User: What chemical problem does this site on an archaeal Rieske domain-containing protein pose for a nanobody?

Target: MEYGKIWFGEDSESEEEPKRDRTFFERVEHRKYRTPDGDTVKVKITEYEVKILYSNGAVEIISIEKLRVCPECLKEGLLPFTSSHVCPIHGIGTIPYDPDDFYAMEVAFNK

Starting nanobody: DVQLQASGGGSVQAGGSLRLSCVASQNISSFYSMGWYRQVPGSQRERVALIVGENTFYAGSVEGRFTISRDNAKNSIYLQMNNLKPEDSAVYYCRAIGPEIYWGQGTQVTVSS

Predicted complex (target, then binder):
């Protein structure tokens, strides 16, 4: 529970370790978020893209190169992924996605 | 337009200590993440330590030996490196995330056995 002293994901054999070397293409992560109106959104994260599946069956895909994160949405359990430089919900600037920083933010926000 | 200036590298014998500094050209409270990365020639840069808000994170290989800290008044982050080992030898880079990812120039750390 001392997250600030040990990077949680690096101590897990099932997380991130192989992809730093040569196995990046084999990592797939899944997440669930909400929309502001309360719907559940499922997200699949790969090395190349984020795929967002809405409850009505609609799909949105954002390539990793264009992927940005709203930290306030992440903190609130809302869908944090966007291609916009400004969060459409909070009006704050978004940040580029980086898998290690994203994991650190999830831990910091108790996601 | 963001500049990060890393300093404090040098040569030290195993078991020794060094303190790295990274000074930003702007208020570091505007960054969501800052940290230290290192690179040995021929390898990818690897994360050493991150600071996100009030939380700190470390690579397992440096846990208990390295401490990242922040001084907002000086627009700086630091890496205190204790009990240094030859495998800690690398170029160390400061990094920040704001609207973009910003990298400082590296500072060489060399640990001889």
């Amino acid at each position: 529970m001392e997250y600030g002293k040990i990077w949680f994901g690096e101590d897990s054999e099932s997380e991130e370790e192989p992809k730093r070397d040569r196995t990046f293409f084999e990592r797939v992560e899944h997440r669930k978020y909400r929309t502001p109106d309360g719907d559940t959104v499922k997200v699949k994260i790969t090395e190349y893209e984020v795929k967002i599946l809405y409850s009505n069956g609609a799909v949105e895909i954002i390539s990793i190169e264009k992927l940005r994160v709203c930290p306030e949405c992440l903190k609130e359990g809302l869908l944090p992924f966007t291609s916009s430089h400004v969060c459409p919900i909070h009006g704050i600037g978004t940040i580029p996605y980086d898998p290690d920083d994203f994991y650190a933010m999830e831990v910091a926000f108790n996601k | 337009d963001v500049q990060l200036q890393a300093s404090g590298g040098g040569s030290v014998q195993a078991g020794g200590s060094l303190r790295l500094s990274c000074v930003a050209s702007q208020n570091i409270s505007s960054f969501y993440s800052m940290g230290w990365y290192r690179q040995v020639p021929g390898s990818q840069r690897e994360r050493v330590a991150l600071i996100v808000g009030e939380n700190t994170f470390y690579a397992g290989s440096v846990e208990g030996r390295f401490t990242i800290s922040r001084d907002n008044a000086k627009n700086s982050i630091y890496l205190q490196m204790n009990n240094l080992k030859p495998e800690d030898s690398a170029v160390y880079y400061c990094r920040a995330i704001g609207p973009e990812i910003y990298w400082g120039q590296g500072t060489q750390v060399t640990v001889s056995s």

Model: The site mixes greasy and charged surface. The target's I95, P96, A104, M105 and V107 offer nonpolar packing, while its D98, D100, D101 and R68 need water or polar partners. Computation, not experiment, underlies every structure and binding effect here. Numbering is sequential along each chain, not by an antibody scheme. Each round mutates the template, the best nanobody so far.

User: Which way does predicted binding move with F57L?

Model: It stays about flat, so the template stands. In the binder's CDR2, F57 packs against target W7, A104 and V107. Leucine keeps the latter two in a shifted pose, suggesting that a smaller hydrophobic group can serve.

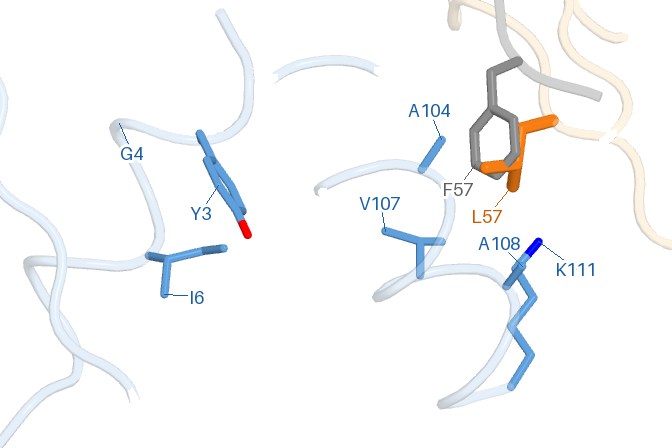
F57L near target A104 and V107, with the old side chain gray, the new one orange and target residues blue. Here and below, any dashes link polar atoms that lie close in one sampled model; only those that persist from model to model count as bonds in the text.

User: How would you classify the effect of I97W?

Model: Predicted binding decreases. This CDR3 isoleucine rests on target I95 and D101. Tryptophan adds target P96, F102 and M105, plus a hydrogen bond to the P96 backbone. The extra contacts don't explain the loss, though the large ring may fit with strain.

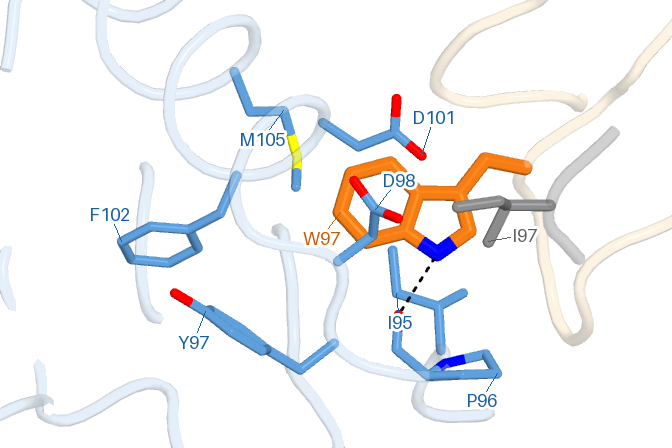
I97W among target I95, P96, D101, F102 and M105.

User: How does the combination of L50Y, F57Y and R95P fare?

Model: Far worse in the prediction, with no dependable pose. In the template, CDR2's L50 lies against target D101, F57 covers its nonpolar patch, and CDR3's R95 forms salt bridges with target D98 and D101. Proline cannot make those bridges, but no single mutation can be blamed.

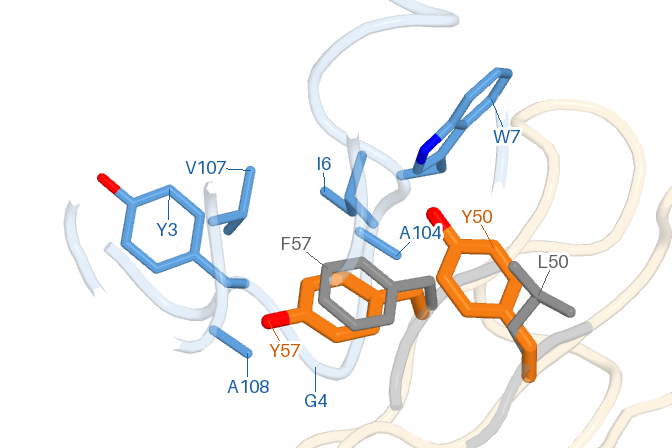
F57Y and L50Y, overlaid on the earlier pose, near target W7, A104 and V107.

User: Verdict on E100Q?

Model: Predicted to be beneficial, so it becomes the template. The CDR3 glutamate only grazes target R68, H85 and P96, and glutamine only brushes target I95. The pose moves: binder Y32 gains a hydrogen bond to target E72, while binder S33 loses one to target D101. The gain may come from this rearrangement.

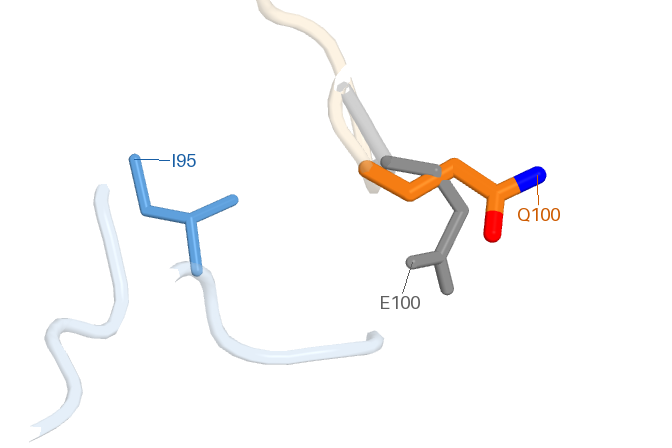
E100Q beside target I95, with the earlier binder overlaid on the new pose.

User: Is R95Y an upgrade?

Model: No, it's a large predicted downgrade, leaving the pose uncertain. Binder R95 now pairs with target D101, and neutral tyrosine cannot replace that salt bridge. This acidic spot probably needs a positive partner.

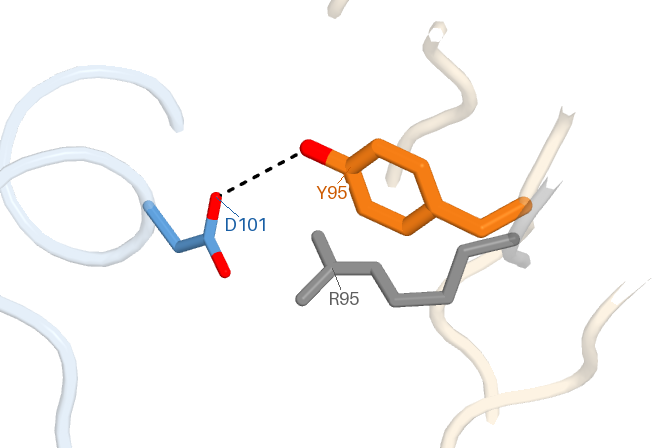
R95Y beside target D101.

User: Where does I101W take binding?

Model: Sharply downward, by prediction. The CDR3 isoleucine packs against target I95, whereas the tryptophan variant has no reliable placement. The ring may be too bulky beside this target loop.

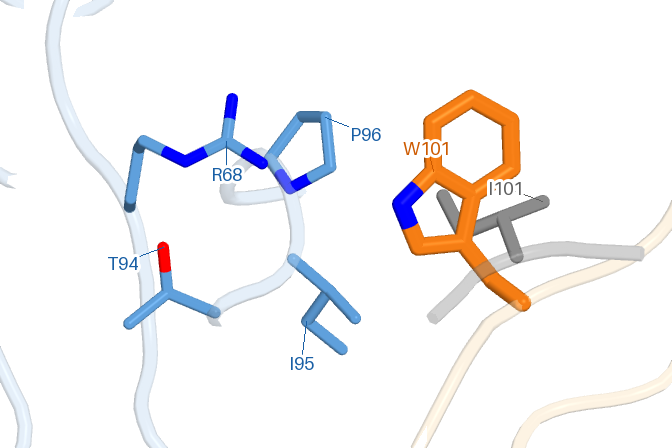
I101W near target R68, T94, I95 and P96.

User: Does V52Y increase binding, decrease it or leave it unchanged?

Model: It greatly decreases predicted binding. CDR2's V52 sits against target A104 and A108. Tyrosine meets target M105 instead, and the pose shifts. Alanines let a partner come close to the helix, which likely suits a compact side chain.

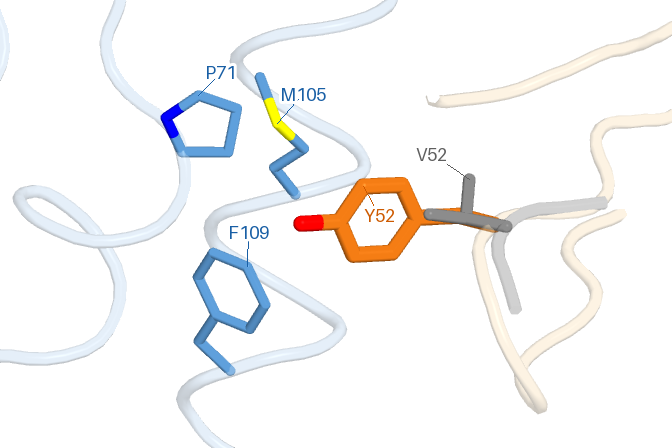
V52Y near target P71, M105 and F109, with the earlier binder overlaid on the new pose.

User: How does N55G compare with the template?

Model: It is predicted to fare far worse, with no trustworthy pose. Binder N55 only skims target V107 and A108, so contacts hardly explain it. Glycine may loosen CDR2.

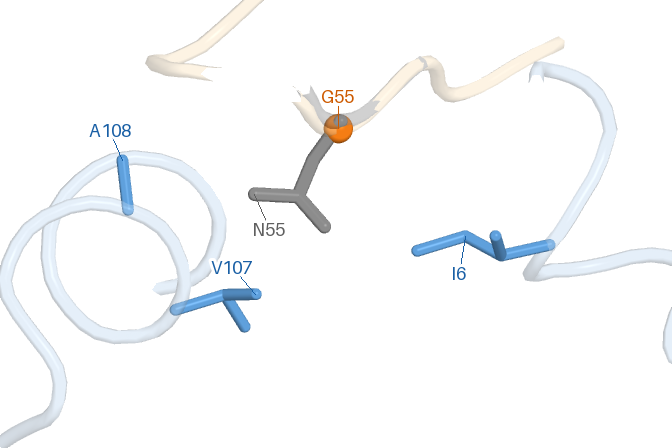
N55G, overlaid on the earlier pose, near target V107 and A108.

User: What is the verdict on F57I, Y58D and I101M together?

Model: Strongly detrimental in the model, and the pose is unresolved. Binder F57 currently packs on target W7, Y103, A104 and V107, neighbouring Y58 grazes target K5 and W7, and binder I101 meets target I95. Two aromatic rings go and a charge arrives, but their effects cannot be separated.

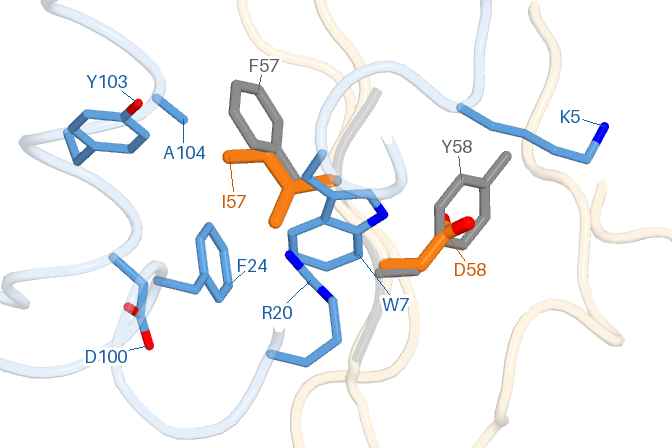
F57I and Y58D, overlaid on the earlier pose, near target K5, W7, Y103 and A104.

User: Do I97L, P99S and Q100E make an upgrade?

Model: Yes, a predicted upgrade, and this CDR3 trio enters the template. In a shifted pose, leucine keeps isoleucine's contacts with target I95 and D101 and adds P96. Binder P99 only brushed the target's G93 to I95 stretch, whereas S99 hydrogen-bonds through its backbone to target R68. The restored binder E100, unlike glutamine, forms a salt bridge with that arginine. Credit belongs to the set, and glutamate's value seems to depend on its surroundings.

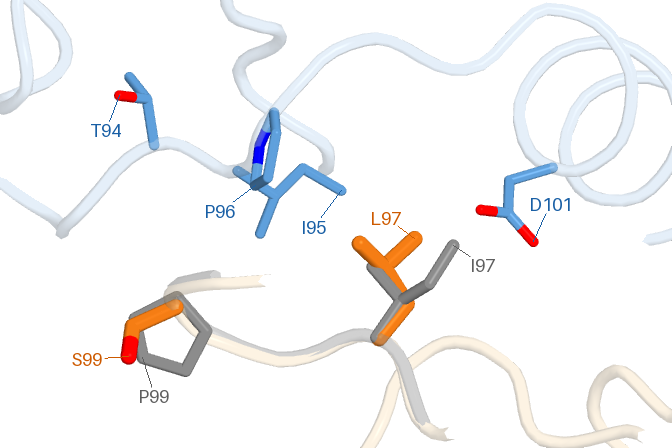
I97L and P99S near target T94, I95, P96 and D101, with the earlier binder overlaid on the new pose.

User: Which direction does binding move with E54D?

Model: Essentially nowhere in the prediction, so E54 stays. Neither acid makes lasting contact with the target from this CDR2 position, and the charge is preserved.

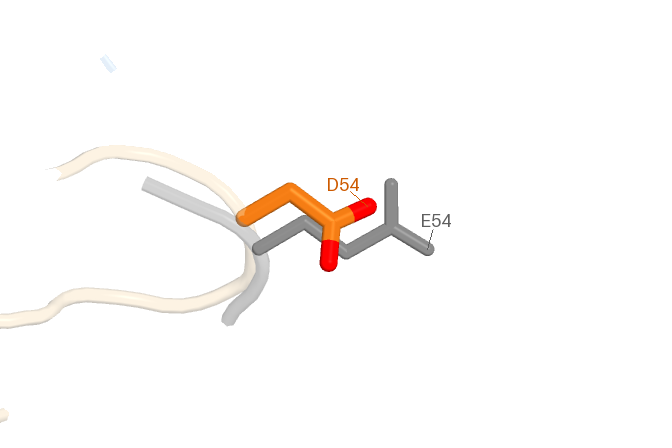
E54D, with no target residue close enough to draw.

User: How do you classify T56V?

Model: As a decrease in predicted binding. Neither residue at this CDR2 position holds a steady target contact, although binder L50 loses its packing on target D100. Replacing a hydroxyl with a methyl may disturb the loop indirectly.

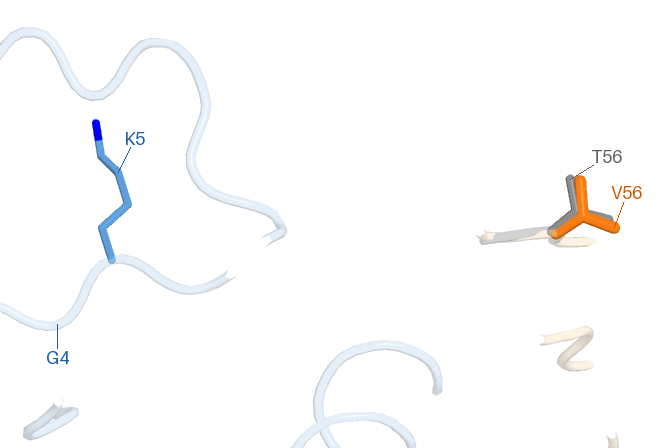
T56V near target G4 and K5.

User: How do Y32G, F57V and G98L fare together?

Model: Far worse, as modelled, without a credible pose. CDR1's Y32 packs on target P71 and I95, binder F57 on target A104 and V107, and CDR3's G98 lies lightly against target I95 and P96. Lost ring packing or new crowding could each contribute.

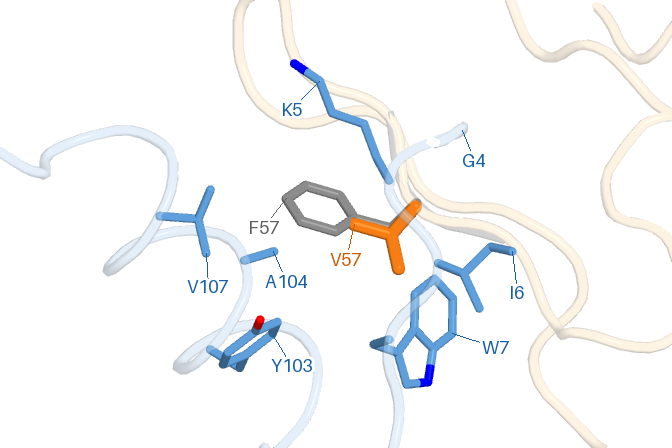
F57V, overlaid on the earlier pose, near target W7, A104 and V107.

User: Your verdict on I28V, S30D and V52R?

Model: Predicted to be very detrimental, with no clear placement. CDR1's I28 and S30 have no stable target contacts, while binder V52 nestles against target A104, M105 and A108. A long, charged arginine there is the likeliest cause, consistent with V52Y, but it isn't tested alone.

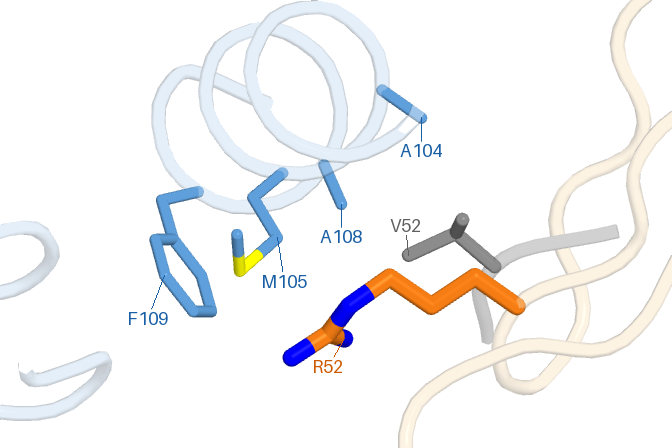
V52R near target A104, M105, A108 and F109.

User: Is F57Y alone an upgrade?

Model: No, it's a predicted downgrade. Tyrosine keeps target A104 but trades V107 for F8, and in the altered pose binder V52 and N55 both lose target A108. Since leucine was tolerated earlier, the hydroxyl's polarity or added length may be the trouble.

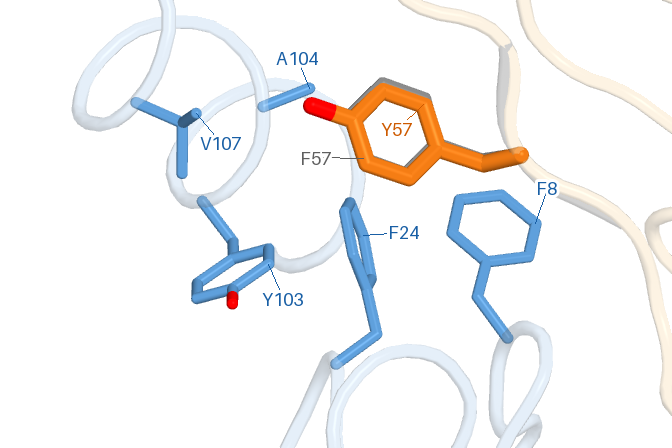
F57Y near target F8, A104 and V107, with the earlier binder overlaid on the new pose.

User: Which way does binding go with L97R?

Model: Steeply downward, according to the model. Leucine packs on target I95, P96 and D101. Arginine keeps I95, hydrogen-bonds to the P96 backbone and forms a salt bridge with D101, but the pose shifts and binder S99 and E100 both lose target R68. As with tryptophan, a bigger side chain seems to cost more than its new bonds return.

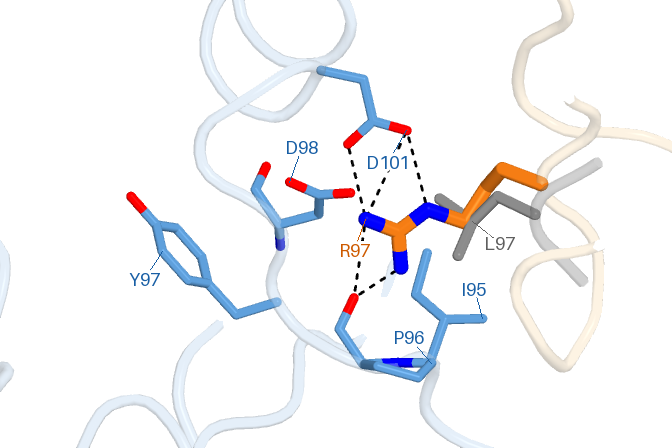
L97R among target I95, P96, D98 and D101.

User: How would you classify R95K?

Model: Predicted binding increases, and lysine joins the template. It keeps arginine's salt bridges to target D98 and D101, while binder framework residue Y37 gains a hydrogen bond to target D100. The smaller charged group may let the surfaces settle together better.

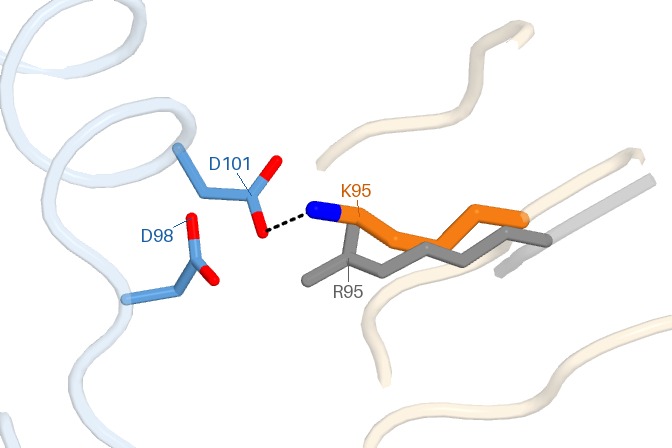
R95K beside target D98 and D101.

User: Which design is best overall?

Model: The one carrying R95K, I97L and P99S, with a confidently modelled interface and far better predicted binding than the start.

Final nanobody: DVQLQASGGGSVQAGGSLRLSCVASQNISSFYSMGWYRQVPGSQRERVALIVGENTFYAGSVEGRFTISRDNAKNSIYLQMNNLKPEDSAVYYCKALGSEIYWGQGTQVTVSS

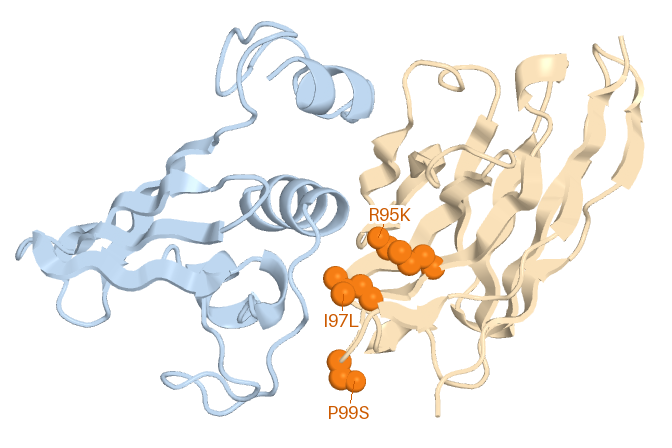
The final complex, target pale blue and binder pale orange, with side chains that differ from the start as orange spheres.

User: What does this target want from a binder?

Model: The predictions favor a positive charge at binder position 95, preferably lysine, facing target D98 and D101. Binder S33, Y37 and R47 add polar partners for target D100 and D101, though none is varied here. The binder's S99 backbone and E100 side chain hold target R68, an arrangement supported only together with L97.

For packing, they favor a medium aliphatic residue at binder 97 against target I95 and P96, compact valine at 52 against the helix bearing A104, and phenylalanine, or perhaps leucine, at 57. Binder Y32 and I101 complete the nonpolar surface, and N55 and T56 are worth keeping despite their sparse contacts.

They disfavor losing the charge at binder 95, placing bulky residues at 52, 97 or 101, and putting tyrosine at 57. Extra contacts appear to help only when the rest of the interface still fits.